# Nanobody design against a DUF523 domain-containing protein

The target, a DUF523 domain-containing protein from Eubacteriales: MNREKKIVLATHCLLNVNAKVYGIANAKGGSNLIGELIAKGYGIIQLPCVEMAMYGSQRWGIVYEQNDFPAFREKCAELLKPIVYQVVDYAKHGYKISAVIGADYSPTCAVNITPKGDWGGEFIELNPYQKKIENLRVEKGMGVMMEELNKLISANNIETNFYAINEMDLQSYQEILNVL

The starting nanobody, numbered sequentially along its chain: QVQLVESGGGVVQPGRSLRLSCAASGSTPGIYLVGWYRQAPGKQRELVASIITYNGGKNYADSVKGRFTISRDNSKNTMYLQMNSLKPEDTAVYYCYARKVEEDDDGEYVNYKYWGQGTQVTVSS

Predicted starting complex, target first:
Amino acid sequence: MNREKKIVLATHCLLNVNAKVYGIANAKGGSNLIGELIAKGYGIIQLPCVEMAMYGSQRWGIVYEQNDFPAFREKCAELLKPIVYQVVDYAKHGYKISAVIGADYSPTCAVNITPKGDWGGEFIELNPYQKKIENLRVEKGMGVMMEELNKLISANNIETNFYAINEMDLQSYQEILNVL
Amino acid sequence: QVQLVESGGGVVQPGRSLRLSCAASGSTPGIYLVGWYRQAPGKQRELVASIITYNGGKNYADSVKGRFTISRDNSKNTMYLQMNSLKPEDTAVYYCYARKVEEDDDGEYVNYKYWGQGTQVTVSS
């Protein structure tokens, strides 16, 4: 049995749903997508959960703007660096970096669409969530960590494709399996 | 296009319960927020409860917290509002609400808002 020399970088929560904001996990431990990719001969590199590193498990739900500041981006780069070093060495020696798999609707790990809004501030108004919910929107763009990963991959001329799961759409999982 | 149809409204005595349902039909992929608004006579429409679908986050107006529960059945594209311990102040037309994101022909992402026609809830002796 020989290694197939093909690798996928996967968003943290695909392998560990416990890193998601409390109360939003939709799996017991990790995604069946990861098991199926392993069965197809892919090696899996898990991307870091920068939100866990910065905020811990007791954090609330966030939007893109709350992670779009220098310290968070610097932490992304710091945590991604050892992974990018591995990816560069793999690519130099003929391994295929077949995909980066993110999670759409994530302010950190989205590839195509990410939530935006005016989510900060204190709970000092009567019914404070109405204004926040009314300002919430979903826009085209990567999450903050995925933007930083894309920069590092591009700077090192690594060829790969970015895909995203949509946890509300099981077809998105099958579409990834079909192209890999 | 998304169509939202409410049901379950009616007339009840104070302290009783009602359960509202909202069925969504049409092009439902991309719905990222669902919820209930209400409007009492002479007042502005106010958010009662909501679910952010992609993370399951729930939110309630202070006036209903602890009494109302929002839930969603993804397999049936239906959401519910369980209203317990109803008060005369809860009398209003209740509207089902959804927001959807969609990619247009130019590759841009557009956000749409959808409203049901409303269902009357009346709480009186």

Everything said here about structure and binding comes from computational prediction rather than measurement.

## 1. Position 29

Problem: What follows from replacing the binder's P with L at position 29, in CDR1?

Solution: The model rates this mutant more likely to bind. P29 has no lasting contact with the target, whereas L29 reaches the target's D169. A hydrocarbon is no obvious partner for an acidic residue, so this contact may not be the cause. The mutant becomes the parent, the design on which further replacements are made.

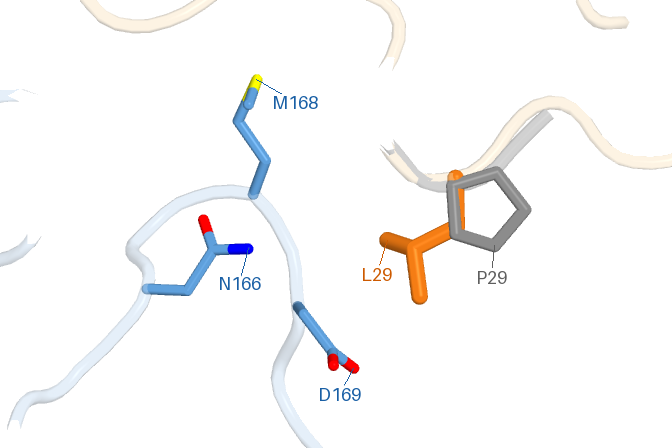
P to L at position 29 near the target's M168 and D169, with the old side chain gray, the new one orange and target residues blue. In every panel, a dashed line is a polar contact in that particular model; the description keeps to bonds found in a majority of the models.

## 2. Position 50

Problem: How does S to F at position 50, in CDR2, compare with the parent?

Solution: The prediction hardly moves. S50 only grazes the target's Y129 and I133, and the larger F50 rests against both. The binder's Y32 and L47 also gain contacts, but its I52 loses the target's I133. The ring may be trading one contact for another. The parent keeps S50.

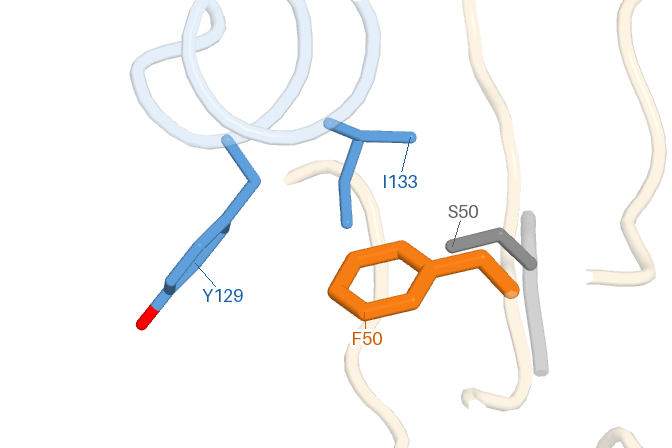
S to F at position 50, with the target's Y129 and I133.

## 3. Position 109

Problem: What is the effect of Y to E at position 109, in CDR3?

Solution: It brings a large predicted loss. Y109 lies against the target's I113 and K140. E109 keeps only K140, and forms no salt bridge despite the opposite charges. The binder's V101 picks up I113, evidently without making up the difference. These strand residues probably suit a broad ring better than a short acid. Y109 stays.

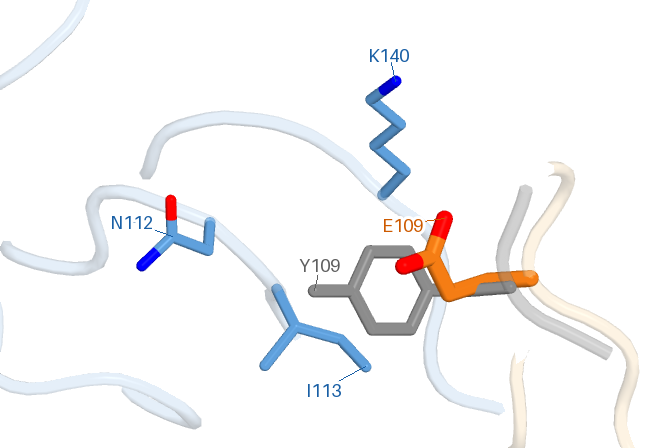
Y to E at position 109, with the target's I113 and K140.

## 4. Positions 53, 54 and 58

Problem: Three CDR2 replacements come together: T to L at position 53, Y to F at position 54 and K to I at position 58. How does the mutant fare?

Solution: The set is predicted to be helpful. F54 keeps the old tyrosine's contacts with the target's Y105 and P115, and exchanges M168 for L136, a largely nonpolar setting that may suit a ring without a hydroxyl. L53, like T53, only brushes the target, and position 58 has no stable contact either way. The binder's N55 gains the target's G61, while its R99 loses E134. No single replacement can take the credit, and all three enter the parent.

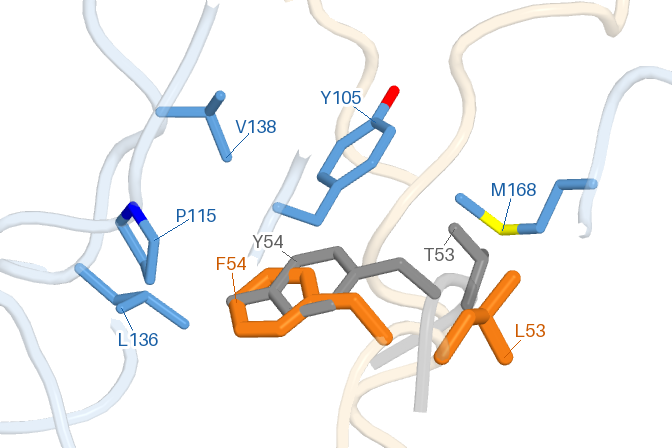
T to L at position 53 and Y to F at position 54, with the target's Y105, P115, L136 and M168.

## 5. Positions 32, 54 and 55

Problem: What about Y to K at position 32 in CDR1, combined with F to L at position 54 and N to S at position 55 in CDR2?

Solution: By the model, this mutant is far less likely to bind, and it cannot be placed reliably on the target. In the parent, Y32 lies against the target's Y105, L136, R137 and V138, F54 shares two of those partners, and N55 touches G61. Removing both rings plausibly strips this patch of its cover, but this mutant cannot separate the three effects. The parent stands.

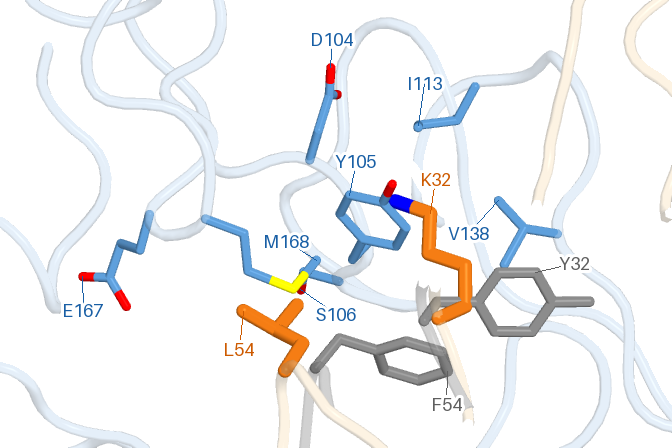
Y to K at position 32 and F to L at position 54, laid onto the parent's pose near the target's Y105, V138 and M168.

## 6. Position 57

Problem: Does G to E at position 57, in CDR2, change the prediction?

Solution: Yes, it gives a predicted gain. G57 has no side chain and no persistent contact. E57 forms a salt bridge with K132, on a helix of the target, and this new pairing of charges is the likely reason. E57 joins the parent.

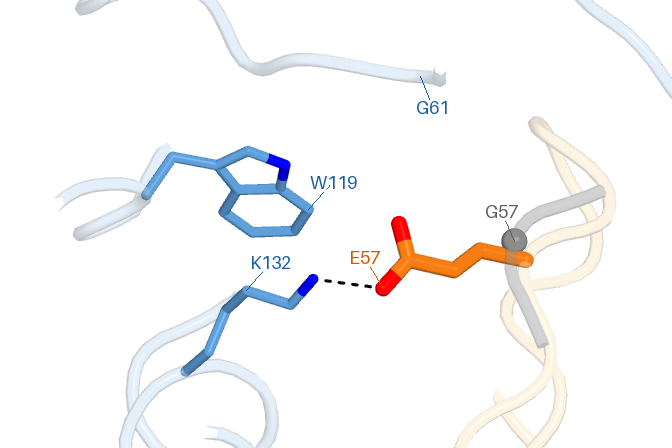
G to E at position 57, with the target's W119 and K132.

## 7. Position 29

Problem: What happens with L to P at position 29, which restores the starting residue?

Solution: The replacement is predicted to be harmless. The contact with the target's D169 disappears, so the current parent apparently does not depend on it. The contacts do not explain why leucine helped in mutant 1. L29 is retained.

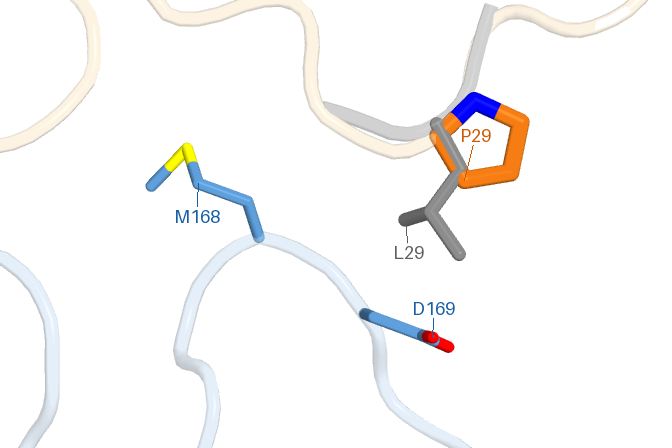
L to P at position 29, with the target's M168 and D169.

## 8. Position 29

Problem: And L to S at position 29?

Solution: This mutant is about as likely to bind as the parent, by the model. The small, polar serine also lets go of the target's D169, suggesting that neither bulk nor hydrophobicity is needed here. The parent is unchanged.

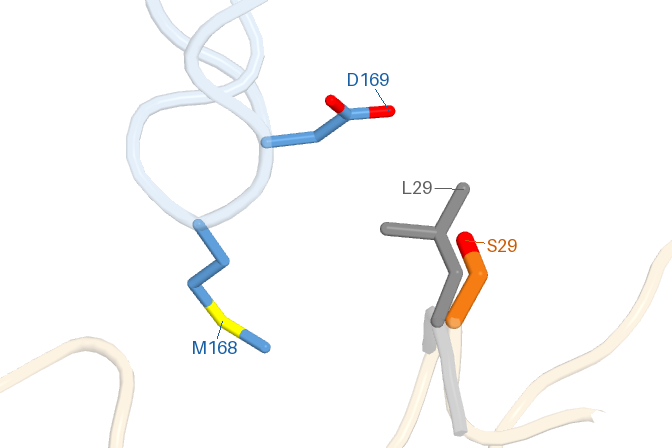
L to S at position 29, with the target's M168 and D169.

## 9. Position 57

Problem: How does the binder respond to E to F at position 57?

Solution: The replacement is predicted to be harmful. F57 settles against the target's W119 and Y129, but cannot form the salt bridge with K132. The binder's framework residue Y37 also loses its hydrogen bond to the target's E134. Aromatic contact seems a poor exchange for these polar interactions, and E57 stays.

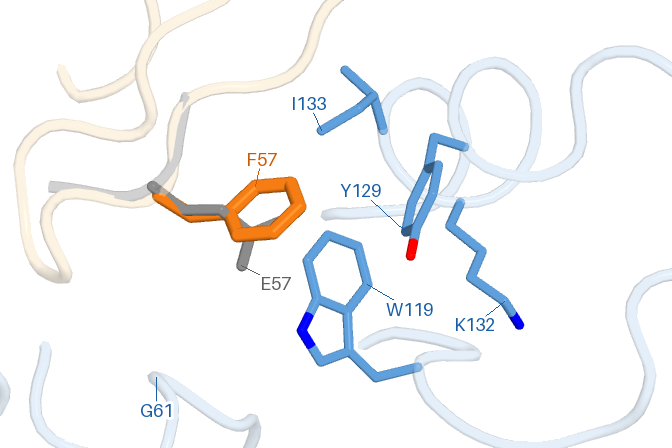
E to F at position 57, with the target's W119, Y129 and K132.

## 10. Position 99

Problem: What comes of R to V at position 99, in CDR3?

Solution: There is no clear predicted gain or loss. R99 donates hydrogen bonds to the backbone of the target's I133 and L136, while the short, nonpolar V99 makes no lasting contact. Those bonds appear dispensable, for reasons the contacts do not reveal. The parent keeps R99.

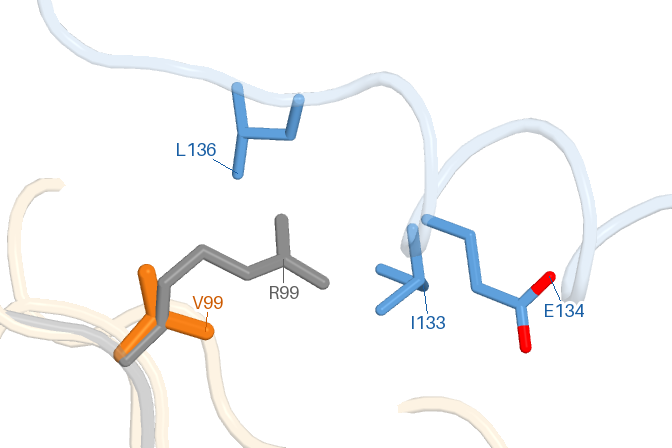
R to V at position 99, with the target's I133, E134 and L136.

## 11. Positions 52, 55 and 59

Problem: How does CDR2 take I to L at position 52, N to D at position 55 and N to D at position 59 together?

Solution: The predicted loss is large. I52 fits against the target's W119, I133 and L136, but L52, branched differently, keeps only L136. D55 merely skims the loops around the target's G61, while D59 still touches Y129. The binder's Y32 also loses the target's Y105 and R137. Poorer nonpolar packing, the two added charges, or both could be responsible. None of the three is kept.

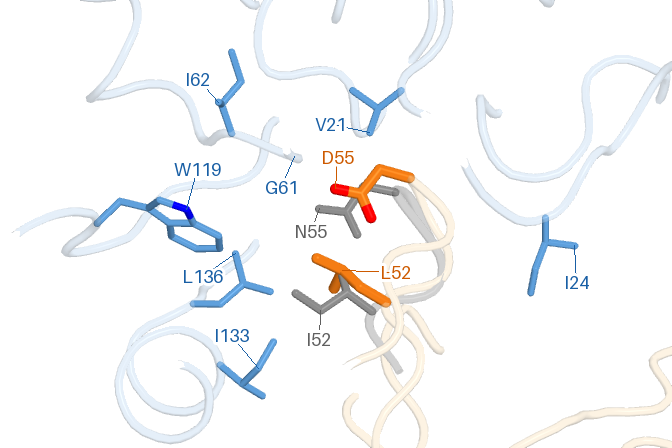
I to L at position 52 and N to D at position 55, with the target's G61, W119, I133 and L136.

## 12. Position 32

Problem: What does Y to K at position 32 do on its own?

Solution: Binding becomes far less likely, by the model, which again finds no trustworthy arrangement of the complex. A flexible, charged chain is probably a poor substitute for the ring that spans the target's Y105, L136, R137 and V138. This replacement alone could account for the result of mutant 5, though that does not clear the other two. Y32 stays.

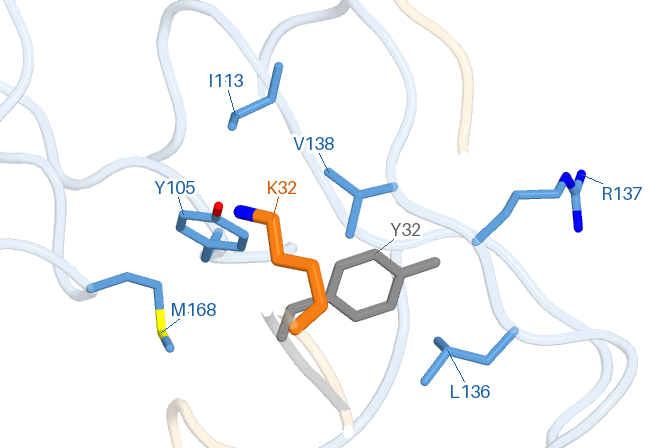
Y to K at position 32, laid onto the parent's pose near the target's Y105, L136, R137 and V138.

## 13. Position 29

Problem: Does L to E at position 29 make a difference?

Solution: It is predicted to be roughly neutral. E29 makes no stable contact with the target's D169, and the binder's F54 picks up M168. Since proline, serine and glutamate all do about as well as leucine, the position looks permissive. L29 remains.

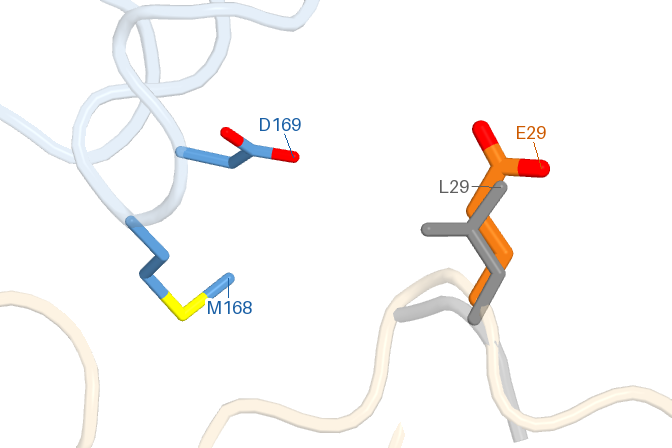
L to E at position 29, with the target's M168 and D169.

## 14. Position 32

Problem: Where does Y to L at position 32 leave the design?

Solution: The replacement is predicted to be very harmful. L32 holds the target's Y105 and V138 but loses L136 and R137, while the binder's V101 gains I113. Both a charged and a nonpolar substitute fare badly, so the site probably needs the reach and flat face of the ring. The parent keeps Y32.

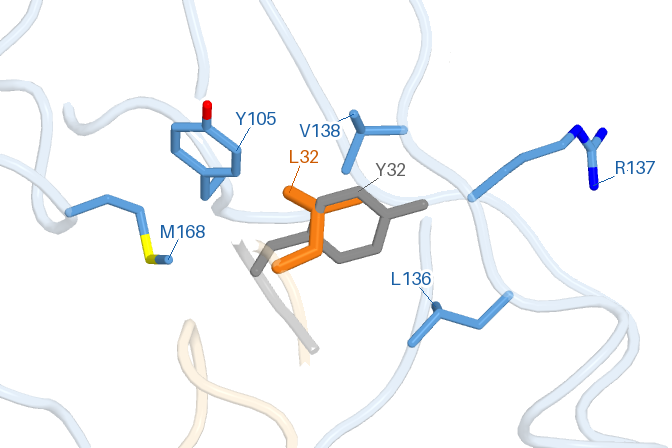
Y to L at position 32, with the target's Y105, L136, R137 and V138.

## 15. Position 56

Problem: What results from G to R at position 56, in CDR2?

Solution: The model sees little difference. G56 just grazes the target's loop residues G23 and I24, and R56 lies against both. Neither offers the arginine a charged partner, which may be why the added contact counts for little. G56 stays.

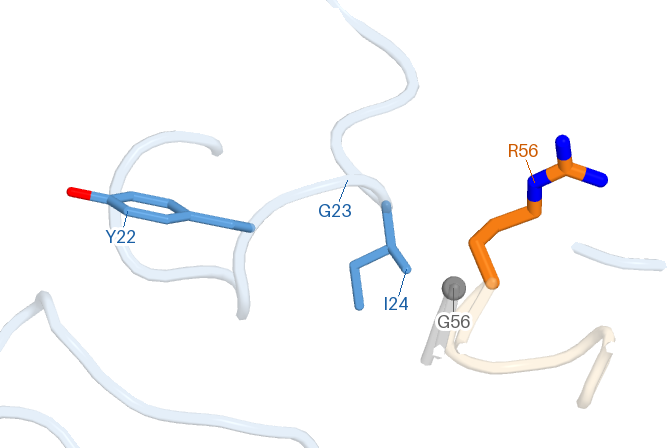
G to R at position 56, with the target's G23 and I24.

## 16. Position 50

Problem: How does S to L at position 50 fare?

Solution: It is a predicted loss. L50 meets the target's Y129 and I133, as F50 did, and the binder's F54 gains V138. However, two framework residues give something up: Y37 loses its hydrogen bond to the target's E134, and L47 its contact with I133. Bulk here seems to displace neighboring contacts, at a greater cost with leucine than with phenylalanine. S50 is retained.

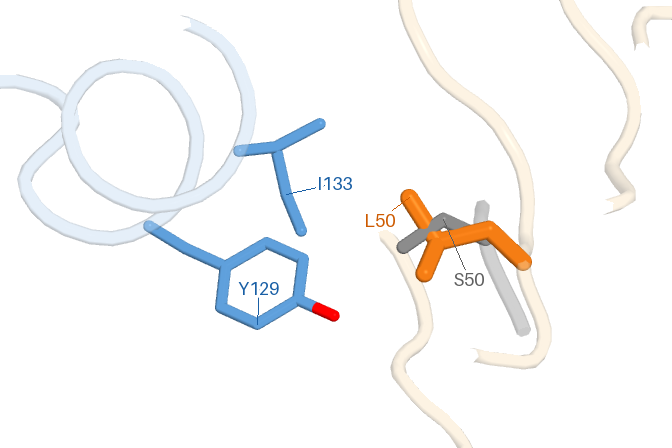
S to L at position 50, with the target's Y129 and I133.

## 17. Position 57

Problem: What is the effect of E to L at position 57?

Solution: By the model, the mutant is less likely to bind. L57 touches the target's W60 and W119 but gives up the salt bridge with K132. Glycine, phenylalanine and leucine all trail glutamate, which points to its charge as the useful feature. The parent keeps E57.

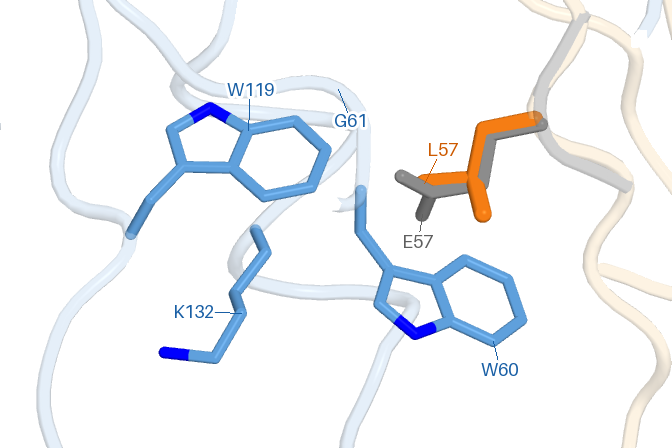
E to L at position 57, with the target's W60, W119 and K132.

## What the target wants

The best design is mutant 6: QVQLVESGGGVVQPGRSLRLSCAASGSTLGIYLVGWYRQAPGKQRELVASIILFNGEINYADSVKGRFTISRDNSKNTMYLQMNSLKPEDTAVYYCYARKVEEDDDGEYVNYKYWGQGTQVTVSS

It carries L29, L53, F54, E57 and I58. The model is confident in its interface and rates it far more likely to bind than the starting nanobody.

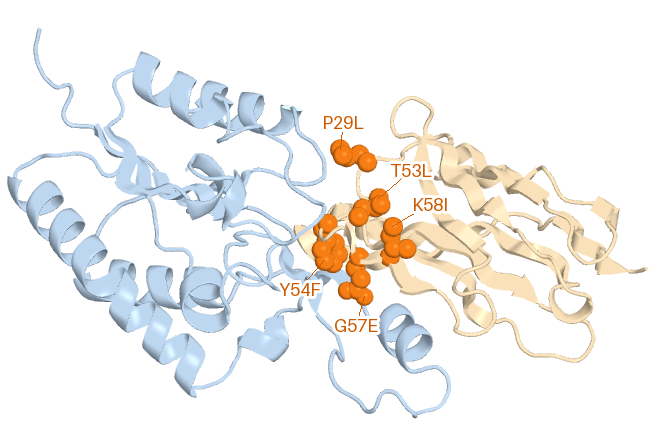
The final complex, with the target pale blue, the binder pale orange and side chains that differ from the start as orange spheres.

The predictions favor aromatic rings on the target's strands and nearby loops: the binder's Y32 against Y105, L136, R137 and V138, and its Y109 against I113 and K140. They also favor an acidic side chain at binder position 57, paired with the target's K132.

The favored design covers nonpolar target surface with F54, on Y105, P115 and L136, and with I52, on W119, I133 and L136, although neither position was varied alone. Its framework holds the target's helix through Y37 and L47, and a small serine at position 50 leaves those contacts intact.

Binder positions 29, 56 and 99 tolerate the replacements tried. The predictions argue against removing the rings at 32 or 109, trading the charge at 57 for hydrophobic contact, placing leucine at 50, or combining L52 with D55 and D59.